# Substitutions in a nanobody against the CH domain of sperm flagellar protein 1

The target is the calponin-homology (CH) domain of sperm flagellar protein 1 from Xenopus laevis.

Target sequence: EETMQELYTWVDTIPLSRPKRNIARDFSDGVLTAELVKFYFPKLVEMHNYVPANSTTQKLSNWTILNRKVLSKLSFSVPDDVIRKIVQCSPGVVELVLNTLRQKIEEKQ

Starting nanobody, numbered sequentially along its chain: QLQLVESGGGLVQAGGSMRLSCAASRNVARMFMGWHRQAPGKQRELVAKILSIITLEADSVKGRFTISRDNTKNTVYLQMNSLKVEDTAVYYCAAEDTDTGDKYWGQGTQVTVSS

Predicted starting complex, target first:
């Protein structure tokens, strides 16, 4: 999809702590998403709140905290049913969220 | 197995508004739903996409078009405001299963914006 290429190009411009080998898996724990927002708005994000995770419980916790402390300040919230799909690494789901986040970041700038 | 039927297209003057509807033959609450358009001689392009309540509109229509859905009616809408001649195209409803990746397309509905 043409939108996905623009997304990947955008993400590549941002220095991230982990390599991007599989977007759905690599972003499933919310930590890289927090890093993306911190790059643009360092004062909005306290990285200690986001623990790199392999467990479903910790991944859900990261996304819940991200919603409350970070995404809300960008006038954005990810619904619980979508968060569960992100944690499950469902193809295309986190990409839609990241595209929306890109738009919200642009709007705040 | 999934049928998508678009309606609501037609002729409209520039600056006007129009709402497209896409009725699905079965429950689509857990699917990506979207609208694409294709103008003569151009490739089909994404216009808007929705999963649950999360939406994305293409930059070319941002602020003018809004995608929404009514899961009780298995229907997806595209509200098009401030229409421009360059919005003239055939608009297609699309669905994609989040688990299988299977994609489904409607037959398309013509939107023509006259100056």

Every structure and every effect on binding described here comes from computation, and none has been measured.

1. The interaction made by the S52->Y + E57->R variant is predicted to keep about the strength of the starting design. In the binder's CDR2, S52 only grazes target P79, D81 and V82, whereas the tyrosine rests against the last two. Binder E57 has a marginal contact with target Q103, and the arginine finds no stable partner. The two effects may be small or may cancel, and the starting design remains the baseline.

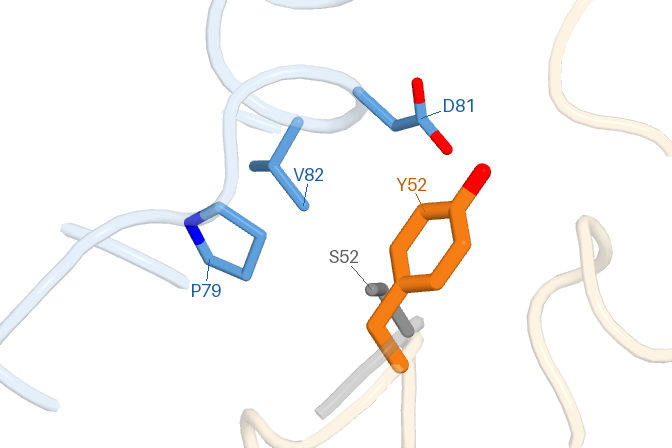
S52->Y beside target P79, D81 and V82, with the old side chain in gray, the new one in orange and target residues in blue. Only one of the repeated predictions is pictured each time, with dashes for its possible hydrogen bonds; the description keeps to bonds found in a majority of the models.

2. T98->D is likely to be highly detrimental to binding relative to the baseline. In CDR3, T98 hydrogen-bonds to target K85. Aspartate might seem a natural partner for a lysine, yet this candidate cannot be placed reliably on the target. Perhaps a carboxylate costs too much to desolvate so near target V93. The threonine stays.

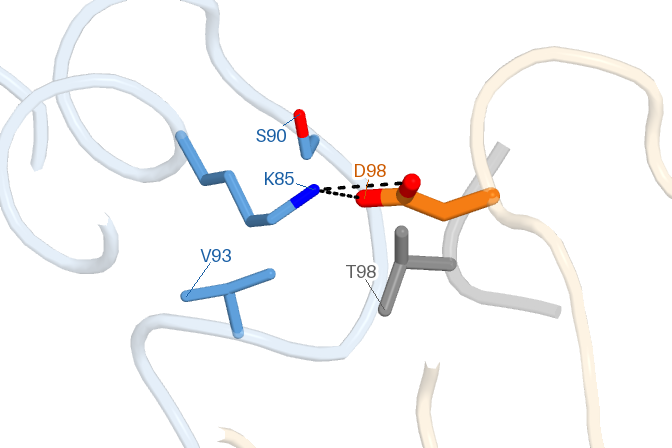
T98->D with target K85, S90 and V93.

3. S52->R + L56->F appears to improve predicted binding. R52 forms a salt bridge with target D81 and leans on V82, both of which the serine hardly reaches. F56 keeps the leucine's contacts with target T3, L96 and N99 and adds Q103. Elsewhere, binder L46 meets target T3, binder L51 meets target V82, and binder D59 pairs with target R102. Neither substitution can be credited alone, and both enter the baseline.

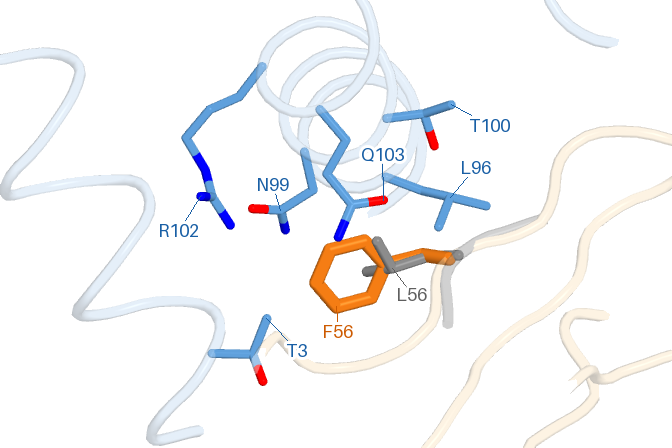
L56->F among target T3, L96, N99 and Q103.

4. With R52->Y + I53->L + T98->L applied, binding is presumably much reduced. In the baseline, R52 pairs with target D81, I53 lies against target P79, and T98 sits lightly by target K85, S90 and P91. Tyrosine cannot keep the salt bridge and leucine lacks the threonine hydroxyl, but no dependable complex emerges to show which change matters. The baseline stands.

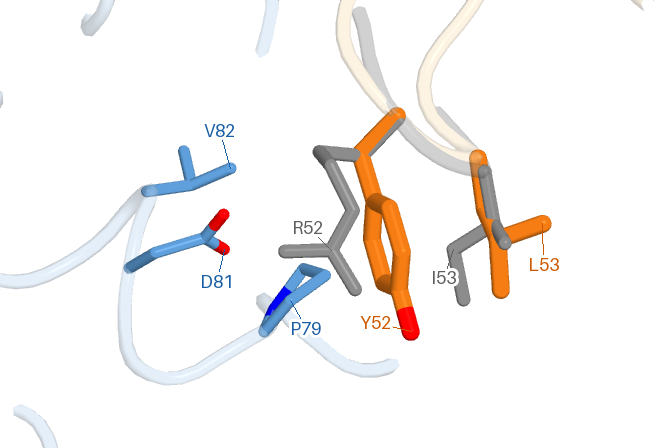
R52->Y and I53->L near target P79, D81 and V82.

5. The interaction made by the F32->L + D99->S variant is predicted to lose much of the baseline's strength. F32, in CDR1, covers target G92, V93 and L96, while D99, in CDR3, forms a salt bridge with target K85. The candidate gives up an aromatic ring and a complementary charge together, and it has no well-defined binding mode. Either loss could be responsible, and neither substitution is kept.

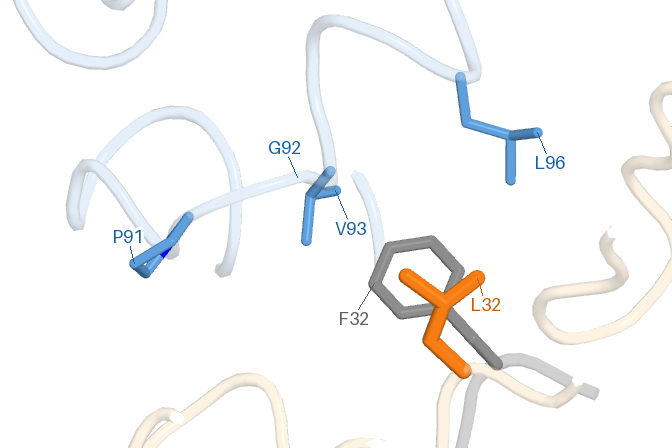
F32->L facing target P91, G92, V93 and L96.

6. Relative to the baseline, F56->L + G101->D is likely to be very harmful to binding. F56 contacts target T3, L96, N99 and Q103, whereas binder G101 has no lasting contact. The candidate's position on the target is uncertain. Since the starting design accommodates L56, I suspect the aspartate, which could restrict the CDR3 backbone, but it is not tested alone. Both are dropped.

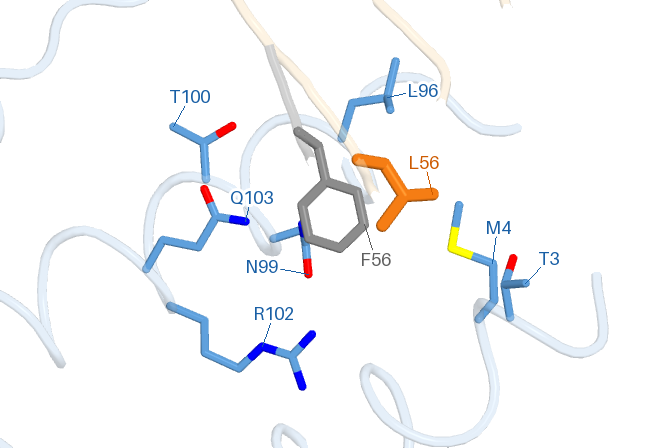
F56->L with surrounding target residues, including T3, L96, N99 and Q103.

7. F32->L appears to impair modelled binding severely. Replacing the ring that lies across target G92, V93 and L96 is enough to leave the complex without a reliable arrangement, so candidate 5 need not owe its result to D99->S. In this background, at least, the smaller side chain seems unable to stand in for the ring. The baseline keeps F32.

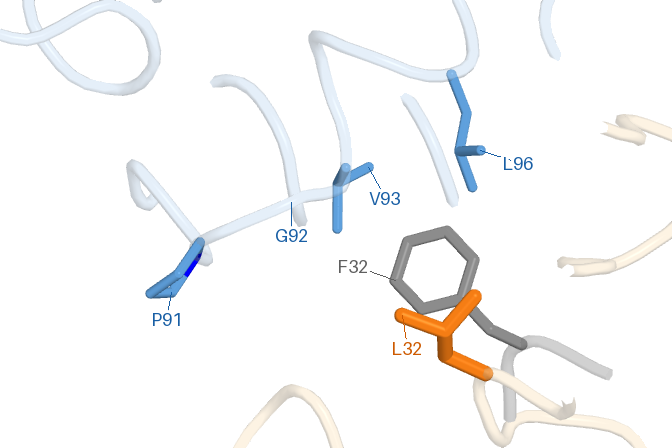
F32->L next to target P91, G92, V93 and L96.

8. With R52->K + F56->Y + D99->S applied, binding is expected to fall sharply. Lysine retains the charge facing target D81 with a shorter reach, tyrosine adds a hydroxyl to the ring lying on target T3, L96, N99 and Q103, and serine removes the charge paired with target K85. No trustworthy structure results, so these effects cannot be separated. The baseline is unchanged.

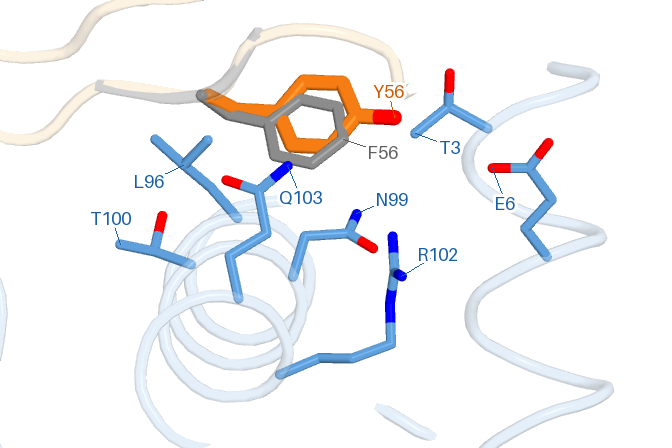
F56->Y, superimposed on the baseline's pose, near target T3, E6, L96, N99 and Q103.

9. The interaction made by the R30->D + E96->T variant gains predicted strength over the baseline. Neither R30 in CDR1 nor E96 in CDR3 holds a steady contact with the target, and nor does T96. D30 actually brings a like charge near target D81, and binder K62 loses its salt bridge to target E106. The contacts do not explain this gain. Both substitutions are carried forward.

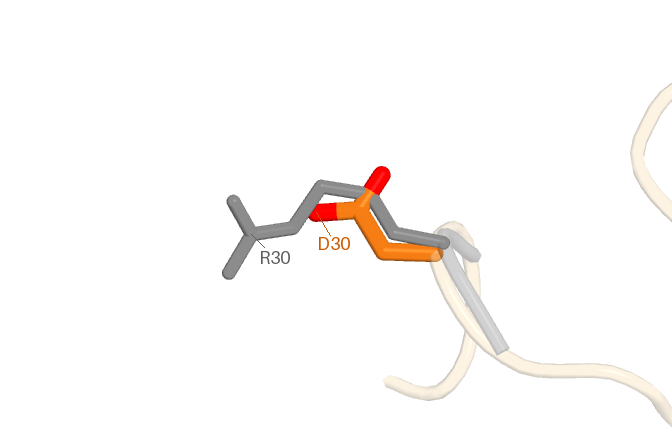
R30->D, with no target residue near enough to be drawn.

10. F32->N + F56->Y is likely to be strongly detrimental to binding compared with the baseline. Asparagine offers a small polar amide to target G92, V93 and L96 in place of a nonpolar ring, and tyrosine brings a hydroxyl to the site around target L96 and N99. Either could disturb the packing, though the modelled complex is too uncertain to say. Both phenylalanines stay.

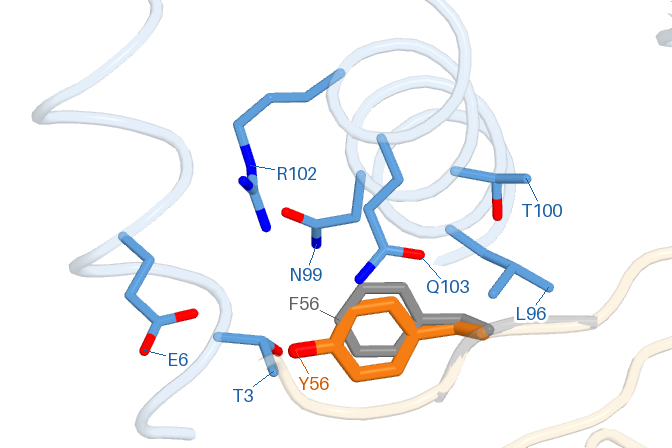
F56->Y, overlaid on the baseline's pose, with target T3, E6, L96, N99 and Q103.

11. E57->D appears to impair computed binding greatly. The backbone hydrogen bond from position 57 to target Q103 survives, but binder D59 loses both its salt bridge to target R102 and its hydrogen bond to Q103. The charge is the same and the side chain only one methylene shorter, so the cost seems to be indirect, through the neighbouring framework contacts. E57 is retained.

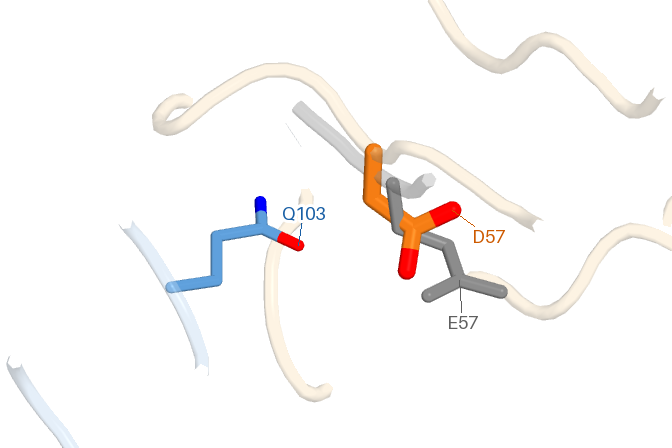
E57->D beside target Q103.

12. With I54->S applied, binding is presumably far weaker. In CDR2, I54 nestles among target V78, P79, V82 and L96, a hydrophobic cluster well suited to a branched aliphatic side chain. With serine, no convincing placement is found. A small hydroxyl-bearing residue probably leaves that surface unfilled, and the baseline keeps its isoleucine.

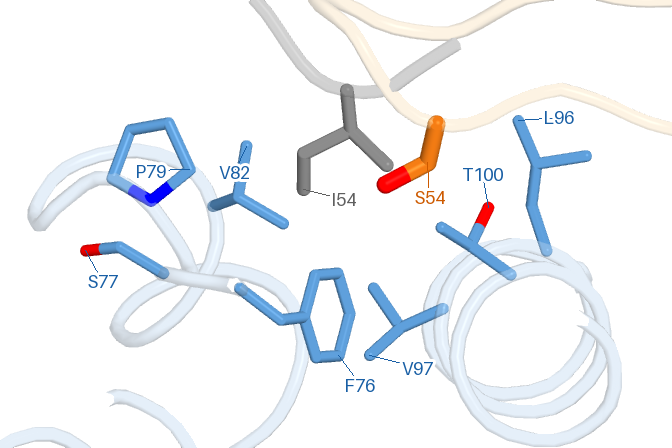
I54->S amid target residues including F76, P79, V82 and L96.

13. The interaction made by the F32->L + F56->R variant is computed to be much weaker than the baseline's. L32 still touches target G92 but loses V93 and L96. R56 keeps target N99, gives up T3, L96 and Q103, and puts a positive charge near target R102. Binder D59 also loses its hydrogen bond to target Q103. New contacts from binder I54 to target T100 and binder T98 to target S90 apparently cannot offset the lost packing and the repulsion. The candidate is set aside.

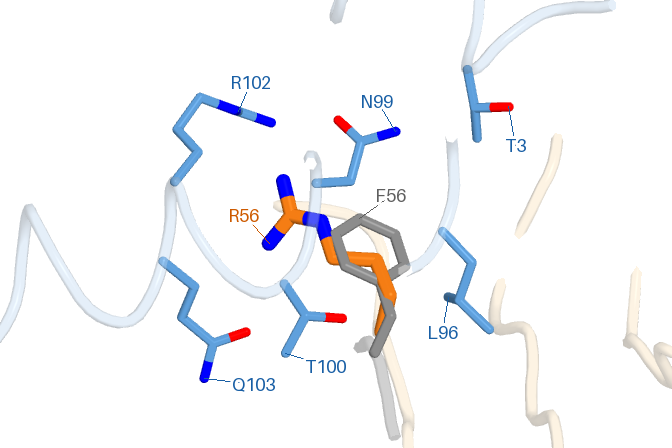
F56->R among target T3, L96, N99, R102 and Q103.

14. L51->I + R52->K + T98->I is likely to be very damaging to binding relative to the baseline. Position 51 shifts from target V82 and V93 to L96, while K52 preserves the salt bridge with target D81. I98 cannot make the threonine's hydrogen bond to target K85 and merely brushes S90, P91 and V93. The contacts point toward positions 51 and 98, without isolating either. None of the three is adopted.

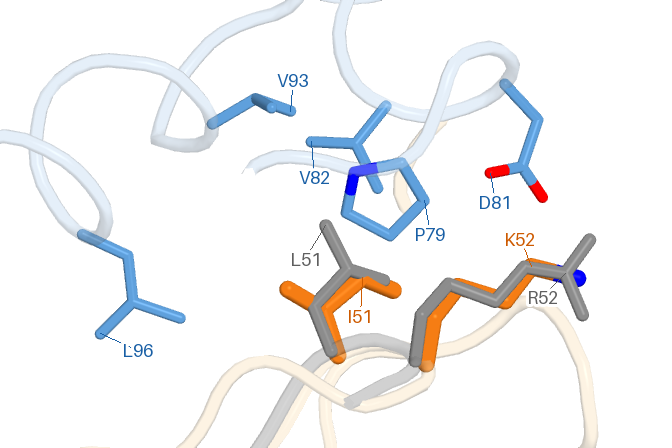
R52->K and L51->I with target P79, D81, V82, V93 and L96.

15. R52->S appears to improve predicted binding. Serine replaces the salt bridge to target D81 with a hydrogen bond and gives up the arginine's packing, while binder I54 loses contact with target V78 and V82. The contacts alone would not suggest a gain, but an exposed salt bridge may barely repay the cost of ordering and desolvating an arginine. The result also hints that L56->F drove the gain in candidate 3, although the background differs. S52 joins the baseline.

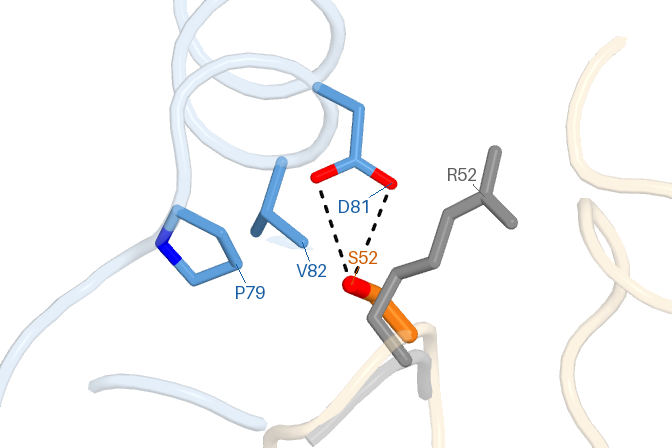
R52->S near target P79, D81 and V82.

16. With K49->Q + L51->D applied, binding is expected to be greatly reduced. Binder K49 only skims target E1 and L96, whereas binder L51 sits against target V93. The candidate has no credible bound arrangement. Placing a carboxylate against a valine is the more plausible cause, though the loss of the lysine may contribute. The baseline stays as it is.

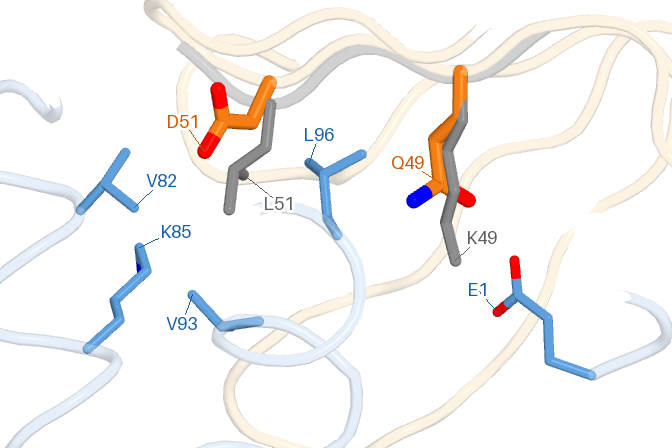
L51->D and K49->Q, laid onto the baseline's pose, with target E1, V82, K85, V93 and L96.

17. The interaction made by the S52->R + E57->A variant loses a great deal of predicted strength against the baseline. R52 regains its salt bridge to target D81, and A57 keeps the backbone hydrogen bond to target Q103. Binder I54 recovers target V78 and V82, and binder K62 pairs with target E106, so the contacts do not account for the loss. Candidate 15 already favors serine at 52, and shortening E57 may add a cost, as in candidate 11. Neither change is kept.

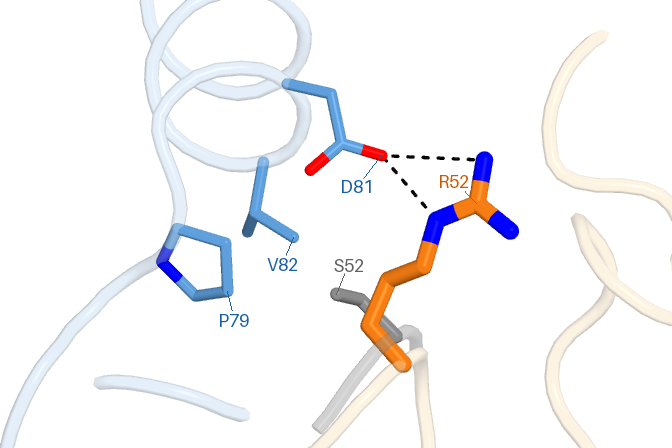
S52->R facing target P79, D81 and V82.

18. F32->L + I53->S + F56->L is likely, relative to the baseline, to be beneficial for binding. Each new side chain touches less: L32 keeps only target G92, S53 scarcely reaches target P79, and L56 holds target L96, N99 and Q103 but loses T3. Binder I54 trades target F76 for V78 and V82. Binder T98 gains a backbone hydrogen bond to target S90 while losing its packing against K85, and binder T55 loses its backbone bond to target T100. Given how costly F32->L is alone in candidate 7, the combination may let the binder settle differently. All three are carried forward.

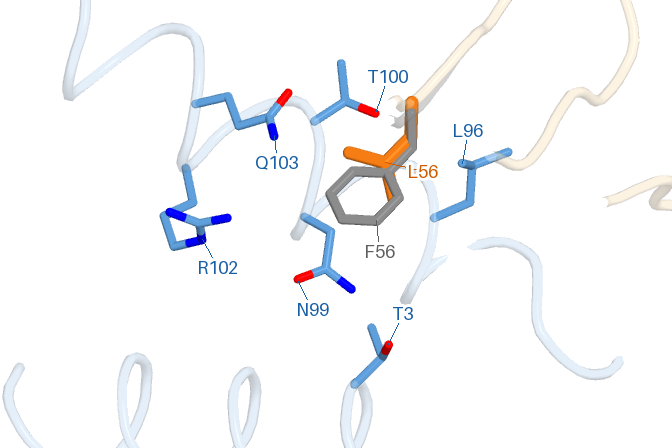
F56->L beside target T3, L96, N99 and Q103.

Candidate 18 is the best design overall and is predicted to bind far better than the start, from which it differs by R30->D + F32->L + I53->S + E96->T.

Final sequence: QLQLVESGGGLVQAGGSMRLSCAASRNVADMLMGWHRQAPGKQRELVAKILSSITLEADSVKGRFTISRDNTKNTVYLQMNSLKVEDTAVYYCAATDTDTGDKYWGQGTQVTVSS

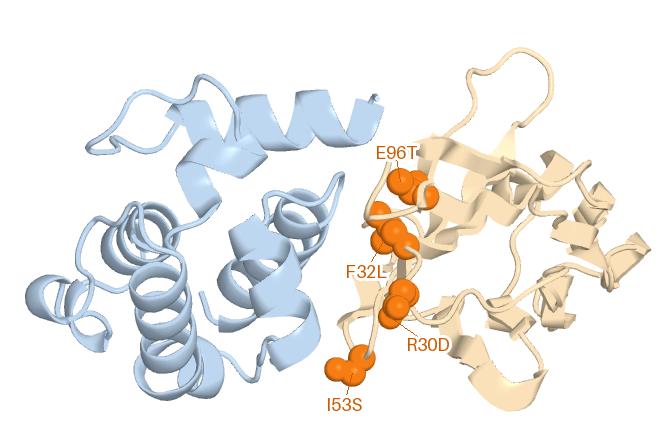
The whole final complex, with the target in pale blue, the binder in pale orange and the side chains that differ from the start as orange spheres.

The predictions favor a binder that covers the target's nonpolar surface with hydrophobic CDR2 side chains: L51 on target V82 and V93, I54 among target V78, P79, V82 and L96, and leucine or phenylalanine at 56 against target L96, N99 and Q103. Polar contacts surround this core. Serine at 52 is preferred to arginine opposite target D81, threonine at 98 hydrogen-bonds to target K85 and S90, and glutamate at 57 seems to support binder D59 against target R102 and Q103. Framework K62 adds a salt bridge to target E107.

The predictions disfavor serine at 54 and aspartate at 57 or 98. Aspartate at 51, asparagine at 32, serine at 99, arginine or tyrosine at 56 and aliphatic residues at 98 also fare poorly, though only tested alongside other changes. Position 32 depends on context: phenylalanine is the safer choice over target G92, V93 and L96, and leucine is favored only in the design that also carries S52, S53 and L56. The binder's D30 and T96 are likewise favored as a pair, so such groups of substitutions are best carried over together.